Researcher: The surface the binder covers is a stretch of strands and the neighbouring C-terminal tail of bacterial small ribosomal subunit protein uS17. The binder is a helical miniprotein of 86 residues.

The target sequence is: MAEEASNSTRNKRKDLTGVVTSRSGDKSVKVTFFYKIAHPAYRKEVKRKTVVHVHDEKNECGVGDKVEIMETRPLSKLKRWRIVRILEKAPTVGV

The starting binder is: SAFYYAISQAAVLAHRFFPEAEAEKVLDEVIDALLEAEDEDEDEEDEDEGGGARTRRYFRIARNIFKKYSDEKELLDFIEALIEAQ

Predicted starting complex, target first:
Amino acid sequence: MAEEASNSTRNKRKDLTGVVTSRSGDKSVKVTFFYKIAHPAYRKEVKRKTVVHVHDEKNECGVGDKVEIMETRPLSKLKRWRIVRILEKAPTVGV
Amino acid sequence: SAFYYAISQAAVLAHRFFPEAEAEKVLDEVIDALLEAEDEDEDEEDEDEGGGARTRRYFRIARNIFKKYSDEKELLDFIEALIEAQ
């Protein structure tokens, strides 16, 4: 862990985990994470996905990597996320 | 888990074998199909075993979707090998 975990909050922001599903430009990736929603009718929980744009300052993430992300300040108008660390690297295909 | 593994592999293959914009669309379709498959009553099988049967099912779903968009032999051979290895 190269950076200091500047907050030790247990809230939830540090537990968001997803898979990089696309690279969208310089230092930007799209990450898909999954969550369940309680369905109040007859159904149990339903799984859903969300795709967010995430800042990858070092261009370290590859498609298929399992990553941890956190929200940054909303000064970038709303959903500014950044890579906290790569949990697992995806396998590379072929040569 | 079988779910994340299949998504990770599908993402790598989609971006390897499709142009970037198409890769995103194909992968989105694969993920939606895998979500439906995991929402069925057997959600817990990943915890029970090494995921052989479940993982093969997920790879078959991905293969079928890839086949809708590509005849690329290397892609299809790779997925068939993944299915057989499970």

How do they meet?

Modeller: Binder helix 1 lies across target Val19, Phe34 and Gly64 and reaches Val93 in the tail. Helix 2 also covers target Phe34 and brings acidic side chains to target Lys30, Lys47 and Lys49. All structures and outcomes here are predictions from a structural model, plausible but never checked by experiment. Each variant is compared with the template, the best binder so far, and its edits are kept only if it improves on it.

Researcher: In helix 2, Glu24 hydrogen-bonds to target Ser22 and pairs with target Lys30, while Ile31 rests on target Phe34. Is E24S+I31K a better binder, a worse one, or equivalent?

Modeller: A far worse binder, by prediction. Ser24 holds no steady contact. Lys31 hydrogen-bonds to target Thr32 but also lies against target Phe34 and Lys49, and binder Asp28 loses its salt bridge to that lysine. Removing an acid and adding a base probably suits this positively charged surface poorly.

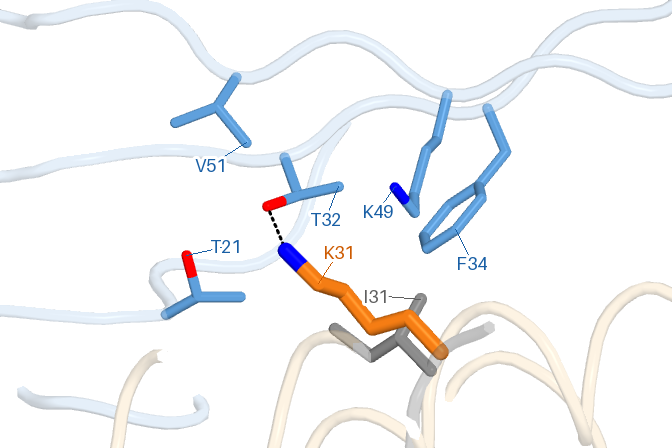
I31K beside target Thr32, Phe34 and Lys49, with the old side chain in gray, the new one in orange and target residues in blue. Dashes in these pictures mark polar contacts in a single prediction; the text follows the consensus of the predictions, so the two can differ.

Researcher: Tyr4 in helix 1 covers target Val19 and Phe34, and Glu20 in helix 2 only grazes target Ser22 and Arg23. Does Y4L+E20I make the association less stable?

Modeller: No, predicted stability is about the same. Leu4 keeps target Phe34 and exchanges Val19 for Lys66, while Ile20 stays peripheral. A sizeable aliphatic side chain can apparently stand in for the ring.

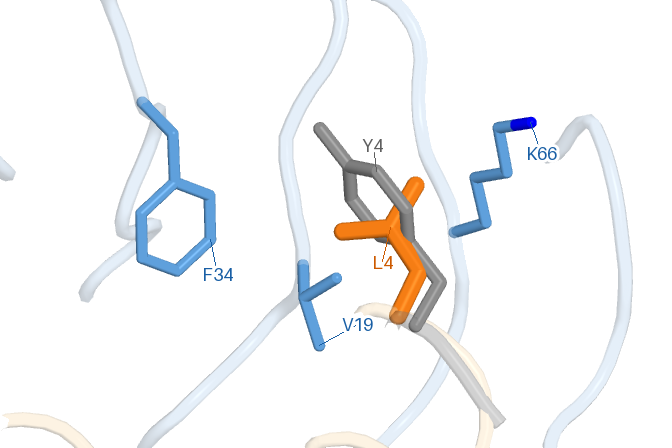
Y4L with target Val19, Phe34 and Lys66.

Researcher: In helix 1, Ser8 hydrogen-bonds to the backbone of target Gly64, and Arg16 leans on target Val93. Is complex formation favoured or disfavoured by S8W+R16V?

Modeller: Strongly disfavoured in the model. Trp8 touches target Gly64, Ala90, Pro91 and Val93 without that hydrogen bond, and Val16 loses touch with the target. The rigid indole may fit awkwardly, or valine, short and a poor helix former, may be responsible.

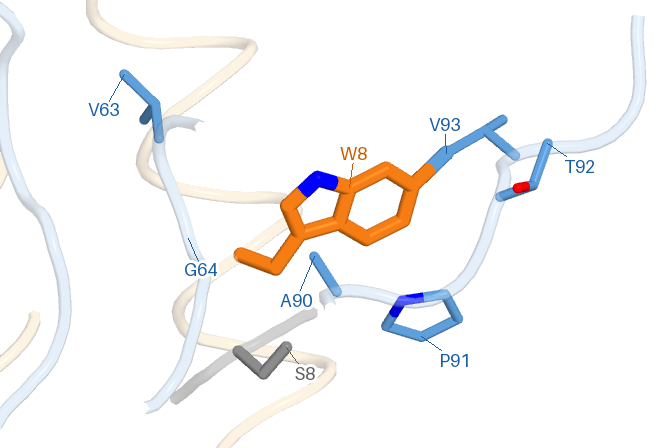
S8W with target Gly64, Ala90, Pro91 and Val93.

Researcher: Starting from the same Ser8 and Arg16 contacts, how does S8A+R16F bind compared with the template?

Modeller: It is predicted to bind about as the template does. Ala8 still sits against target Gly64, and Phe16 keeps target Val93. Neither the serine's hydrogen bond nor the arginine's charge seems essential here.

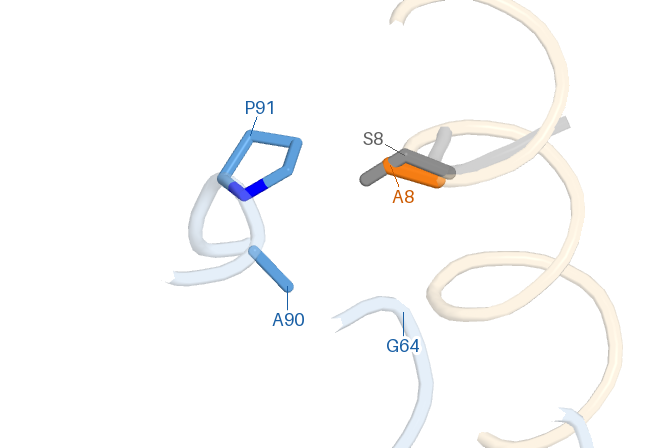
S8A with target Gly64, Ala90 and Pro91.

Researcher: S8M+D39N changes that serine beside target Gly64, along with Asp39 in helix 2, which brushes target Val46 and Lys47. Better, worse or equivalent?

Modeller: Better, as modelled, so this becomes the template. Met8 spreads over target Val19, Gly64, Lys66, Glu88 and Pro91. Asn39 settles against target Val46 and Lys47 and hydrogen-bonds to the latter's backbone. Flexible methionine plausibly fills the space between strands and tail while the amide secures helix 2, though their shares cannot be separated.

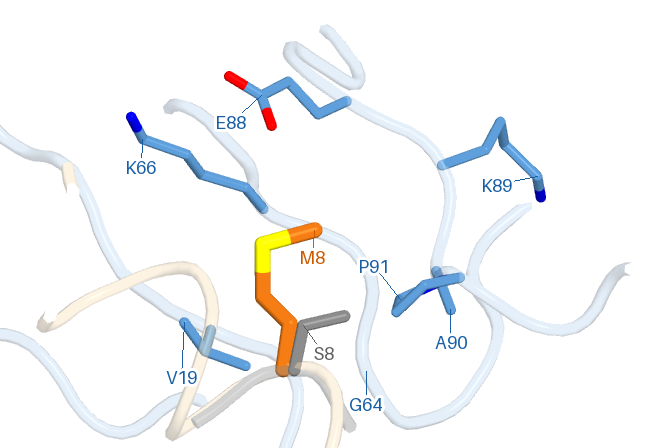
S8M among target Val19, Gly64, Lys66, Glu88 and Pro91.

Researcher: Met8 now occupies that space, and Arg16 has no lasting contact in this template. Does M8E+R16Y make the association less stable?

Modeller: Yes, it is predicted to be much less stable. The binder can no longer be placed reliably, so its contacts are unknown. A carboxylate near target Glu88 and nonpolar Val19 would plausibly be unwelcome, but Tyr16 may contribute.

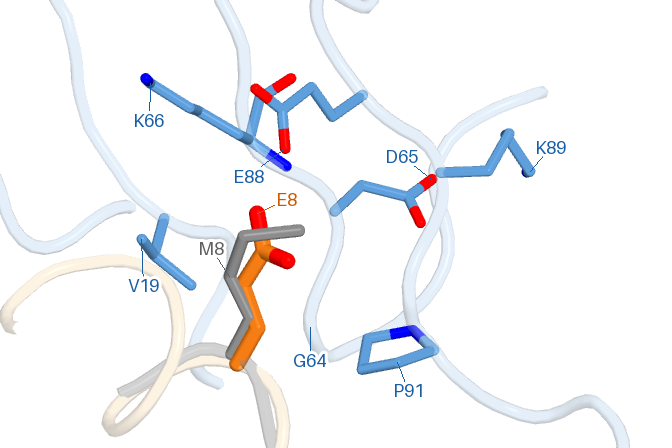
M8E, laid onto the template's pose, near target Val19, Lys66, Glu88 and Pro91.

Researcher: Ile7 in helix 1 lies on target Val19 and Phe34. Leu35 in helix 2 meets target Phe34, Lys47, Arg48 and Lys49. Does I7K+L35W favour or disfavour the complex?

Modeller: The prediction is that it heavily disfavours it, and no dependable arrangement emerges. Lysine would put a charge on the hydrophobic patch, and tryptophan could crowd target Phe34. Either might be enough.

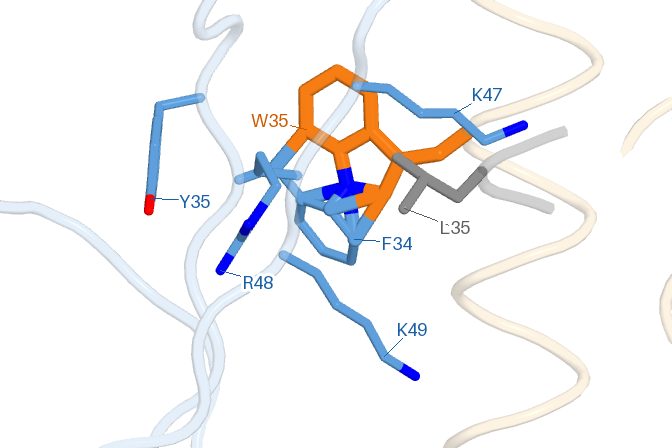
L35W with target Phe34, Lys47, Arg48 and Lys49.

Researcher: Besides those Leu35 contacts, Gln9 in helix 1 touches target Pro91, Glu38 in helix 2 forms a salt bridge with target Lys47, and Phe78 in helix 5 touches target Val95. How does Q9H+L35I+E38S+F78L compare?

Modeller: It is expected to bind more tightly, and is the new template. His9 spans target Pro91 and Val93, Leu78 meets Val93, and binder Val12 gains Pro91. Ile35 keeps target Phe34, Lys47 and Lys49, while Ser38 hydrogen-bonds to Lys47. A closer fit around the nonpolar tail may explain the gain, but no edit can be credited alone.

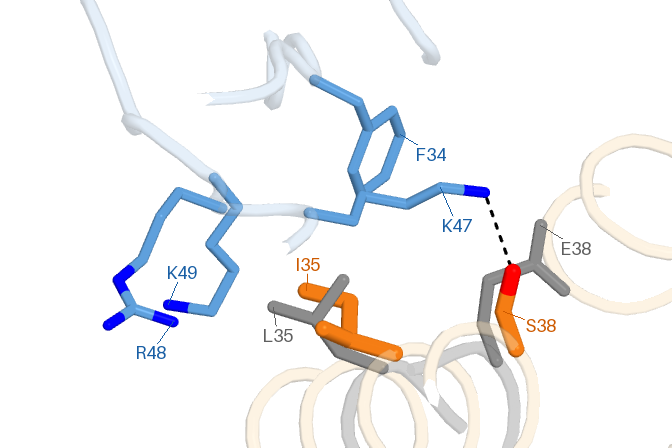
L35I and E38S beside target Phe34, Lys47 and Lys49.

Researcher: Met8 bridges the target's strands and tail, His9 covers target Pro91 and Val93, Glu20 is peripheral, and Asp46 in helix 3 has no regular partner. How would you rate M8R+H9N+E20K+D46E?

Modeller: Equivalent in predicted binding, so the template stays. Arg8 keeps most of methionine's packing, pairs with target Glu88 and hydrogen-bonds to the backbone of target Gly64 and Lys89. Lys20 bonds to the backbone of target Arg23, and Glu46 stays free. Asn9 retains only target Pro91, which binder Val12 loses. The polar gains may offset the lost packing.

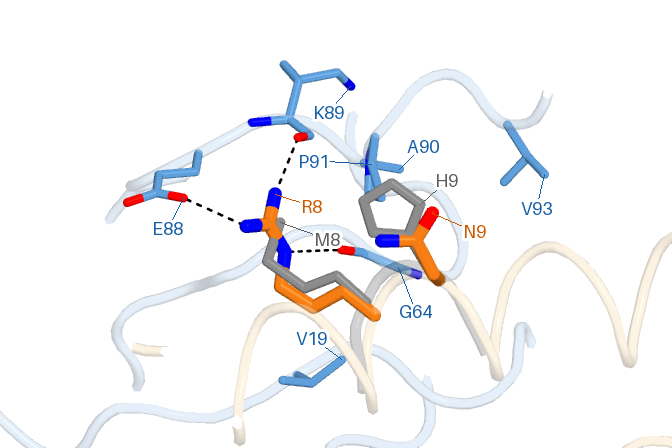
M8R and H9N with target Val19, Gly64, Glu88, Lys89, Pro91 and Val93.

Researcher: Ile7 covers target Val19 and Phe34, whereas Asp43, in a binder loop, makes no steady contact. Is the association less stable with I7T+D43E?

Modeller: Yes, far less stable in the model, with no trustworthy placement of the binder. Threonine is smaller and more polar than isoleucine, so poorer cover of the hydrophobic patch is the likelier cause.

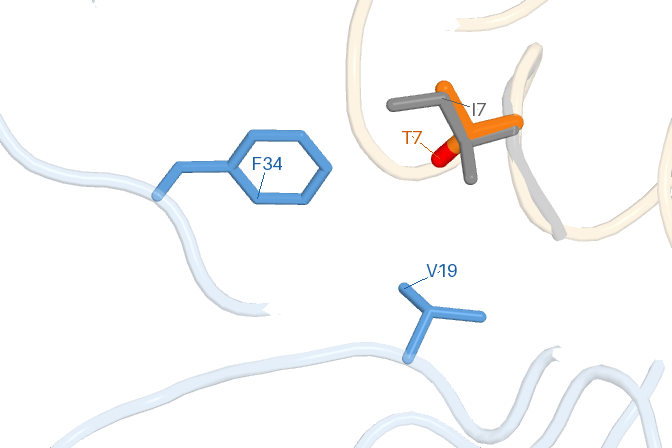
I7T, laid onto the template's pose, with target Val19 and Phe34.

Researcher: Met8 and His9 both contact target Pro91, Leu78 contacts target Val93, and loop residue Asp41 is unengaged. Is complex formation favoured or disfavoured by M8A+H9Q+D41E+L78Q?

Modeller: Disfavoured, by prediction. Ala8 reaches only target Gly64, Gln9 only Pro91, and Gln78 just skims the tail, while Glu41 stays free. Binder Val12 loses target Pro91, and binder Arg16 loses a hydrogen bond it makes to the backbone of target Val93 in this template. The hold on the tail seems to loosen.

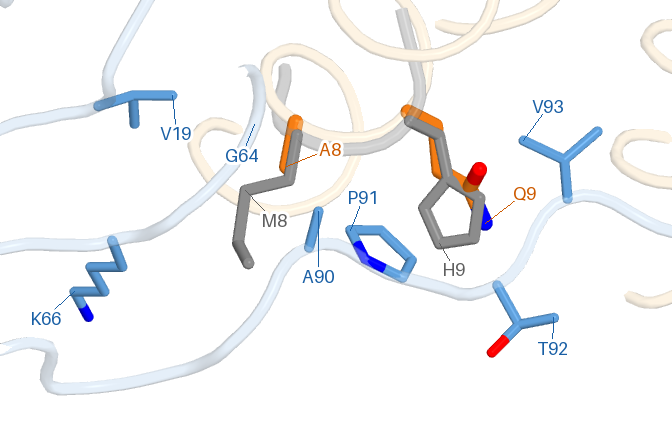
M8A and H9Q with target Val19, Gly64, Pro91 and Val93.

Researcher: Asp43 and Gly50 are binder loop residues without stable target contacts. How does D43E+G50S bind relative to the template?

Modeller: Much as the template does, the model suggests. Glu43 forms a salt bridge with target Lys44 and binder Glu42 with target Lys36, while Ser50 finds no partner. Salt bridges from a flexible loop probably add little. Tolerance of D43E here also points to I7T as the cause of the earlier loss.

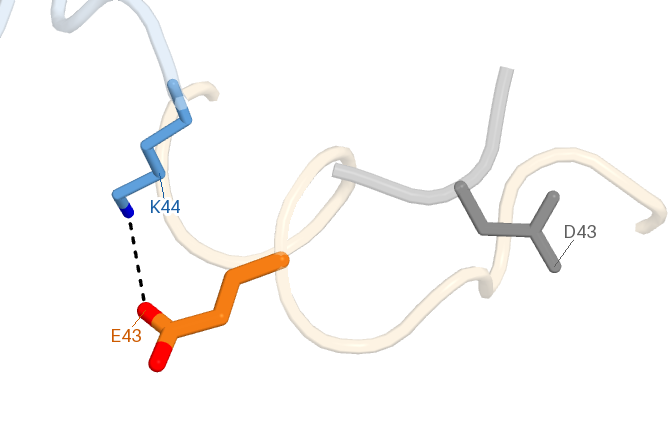
D43E beside target Lys44, with the template laid onto the variant's pose.

Researcher: Asp28 in helix 2 pairs with target Lys49, and loop residue Glu42 lies against target Lys44. Is D28E+E42R better, worse or equivalent?

Modeller: Equivalent, as computed. Glu28 preserves the salt bridge. Arg42 brings a like charge close to target Lys44 with no evident penalty, perhaps because the loop can move aside.

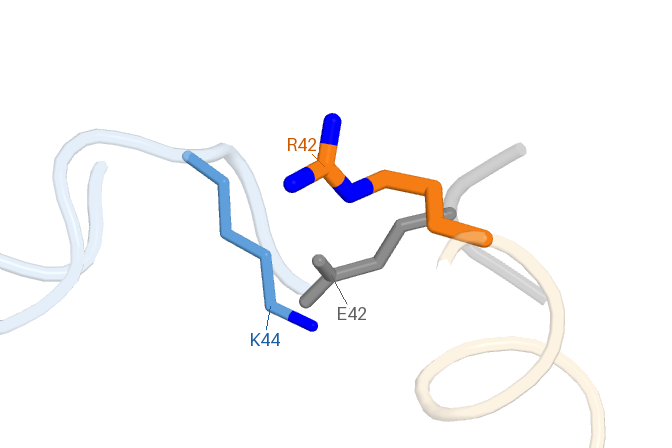
E42R beside target Lys44.

Researcher: In helix 1, Phe3 touches target Phe34 and Lys47, and Tyr4 covers target Thr17, Val19, Phe34 and Lys66. Glu20 is peripheral, and Leu82 in helix 5 grazes target Val93. Does F3Y+Y4A+E20A+L82R destabilise the association?

Modeller: Yes, it is predicted to become less stable. Tyr3 keeps the phenylalanine's contacts, but Ala4, Ala20 and Arg82 hold none. Losing the broad cover of Tyr4 is the most plausible cause, since the larger leucine was tolerated there earlier.

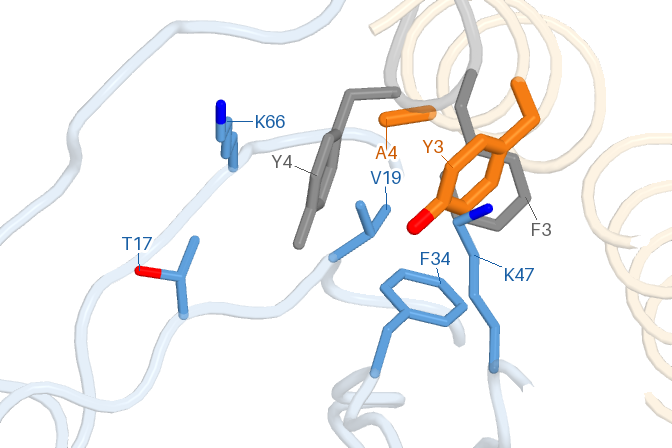
Y4A and F3Y with target Thr17, Val19, Phe34, Lys47 and Lys66.

Researcher: Phe3 spans target Phe34 and Lys47, and Leu27 in helix 2 rests on target Thr21. Which way does F3L+L27N shift complex formation?

Modeller: The model disfavours it. Leu3 keeps target Lys47 but loses Phe34, and Asn27 hardly reaches target Thr21. A new hydrogen bond from binder Tyr4 to the backbone of target Thr17 apparently cannot make up for the lost nonpolar contact.

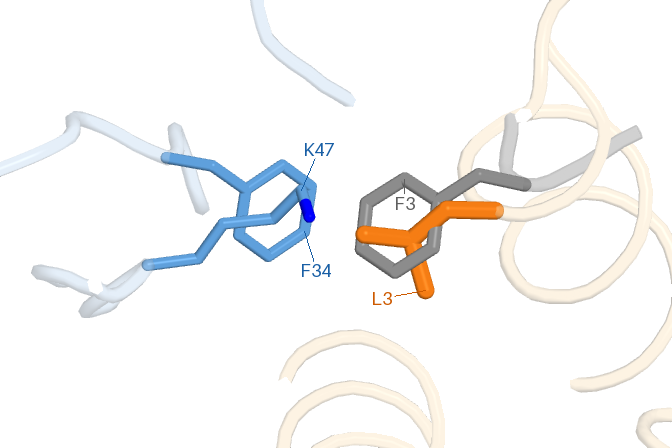
F3L with target Phe34 and Lys47.

Researcher: Ile7 and Met8 share target Val19, Glu20 sits at the rim, and Asn39 bonds to the backbone of target Lys47. How does I7W+M8S+E20W+N39E bind beside the template?

Modeller: Much more weakly, according to the prediction. Trp7 meets target Val19, Thr21 and Thr32 but leaves Phe34, and Glu39 scarcely contacts target Lys47. Ser8 bonds to the backbone of target Gly64 and touches Pro91, while Trp20 hydrogen-bonds to target Ser22. Binder Phe3 and Tyr4 also shed contacts, so the bulky Trp7 may be displacing helix 1, on top of the losses at positions 8 and 39.

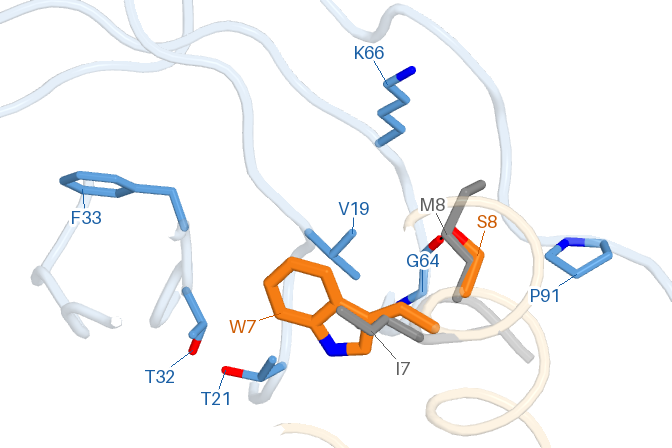
M8S and I7W with target Val19, Thr21, Thr32, Gly64 and Pro91.

Researcher: Arg16 hydrogen-bonds to the backbone of target Val93, and Leu78 nestles against the same residue. What is the verdict on R16V+L78W?

Modeller: A far worse binder in the model, and its position on the target is uncertain. Valine cannot supply that side-chain hydrogen bond, and tryptophan may crowd the tail. R16V has now appeared in two large losses, but each time alongside a new tryptophan.

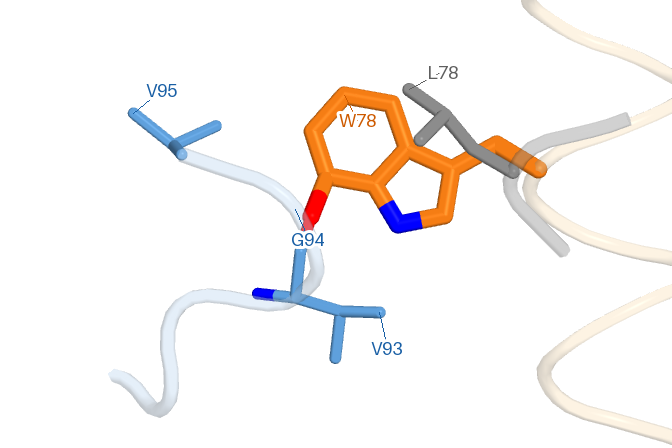
L78W with target Val93, Gly94 and Val95.

Researcher: Phe3 and Ile7 flank target Phe34, Glu24 engages target Ser22 and Lys30, and Asn39 holds target Val46 and Lys47. Does F3L+I7M+E24Y+N39K make the association less stable?

Modeller: Yes, predicted stability falls sharply, and the model settles on no clear binding mode. The edits alter the hydrophobic centre, remove an acid and put a lysine near target Lys44 and Lys47. Any of these could contribute.

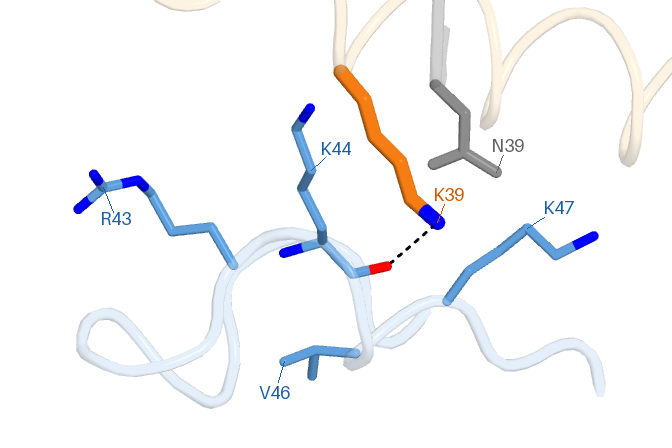
N39K with target Arg43, Lys44, Val46 and Lys47.

Researcher: Met8 stretches from target Val19 to Pro91, and Leu13 in helix 1 touches target Val93. Is complex formation favoured or disfavoured by M8Q+L13V?

Modeller: Neither; it is predicted to be essentially unaffected. Gln8 keeps target Val19 and Pro91 and hydrogen-bonds to the backbone of target Gly64, while Val13 only brushes target Val93. Reach and flexibility seem to matter more at position 8 than being strictly nonpolar.

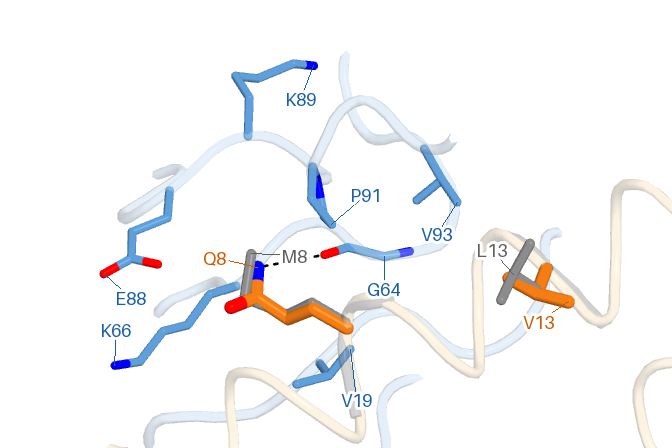
M8Q and L13V with target Val19, Gly64, Pro91 and Val93.

Researcher: Which design comes out best overall?

Modeller: The one carrying S8M+Q9H+L35I+E38S+D39N+F78L. It is predicted to bind better than the starting design, with a confidently modelled interface.

Its sequence is: SAFYYAIMHAAVLAHRFFPEAEAEKVLDEVIDALIEASNEDEDEEDEDEGGGARTRRYFRIARNIFKKYSDEKELLDLIEALIEAQ

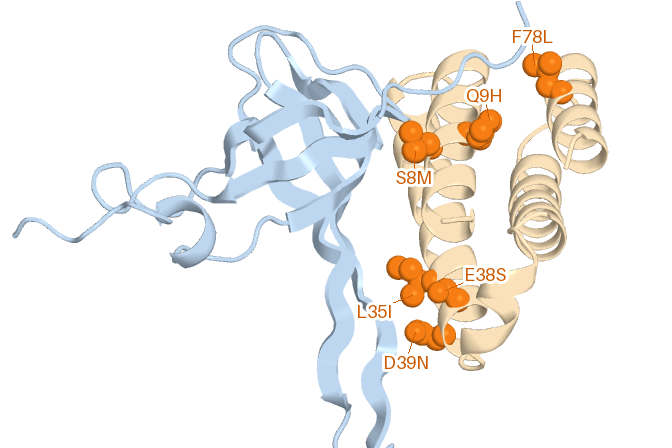
The final complex, with the target in pale blue, the binder in pale orange and side chains that differ from the start as orange spheres.

Researcher: What does this target want from a binder?

Modeller: The predictions favour hydrophobic cover of target Val19 and Phe34: an aromatic at binder position 3, tyrosine or leucine at 4, isoleucine at 7 and 31, and isoleucine or leucine at 35, with Leu27 on neighbouring target Thr21. Position 8 suits a long, flexible side chain such as methionine, glutamine or arginine. Target Pro91 and Val93 are best enclosed by binder His9, Val12 and Leu78, with Arg16 nearby.

Around that centre, the favoured designs keep acids at binder positions 24, 28 and 32 facing target Lys30 and Lys49, His15 bonded to the backbone of target Thr21, and Asn39 to that of target Lys47. Position 20 and the edited loop positions appear forgiving, and extra salt bridges from the loop bring no clear gain.

The predictions argue against replacing Ile7, shrinking position 4 to alanine, putting glutamate at 8, valine at 16 or lysine at 31 or 39, and placing tryptophan at 7, 8, 35 or 78. Because these edits all came in combinations, each warning remains an inference.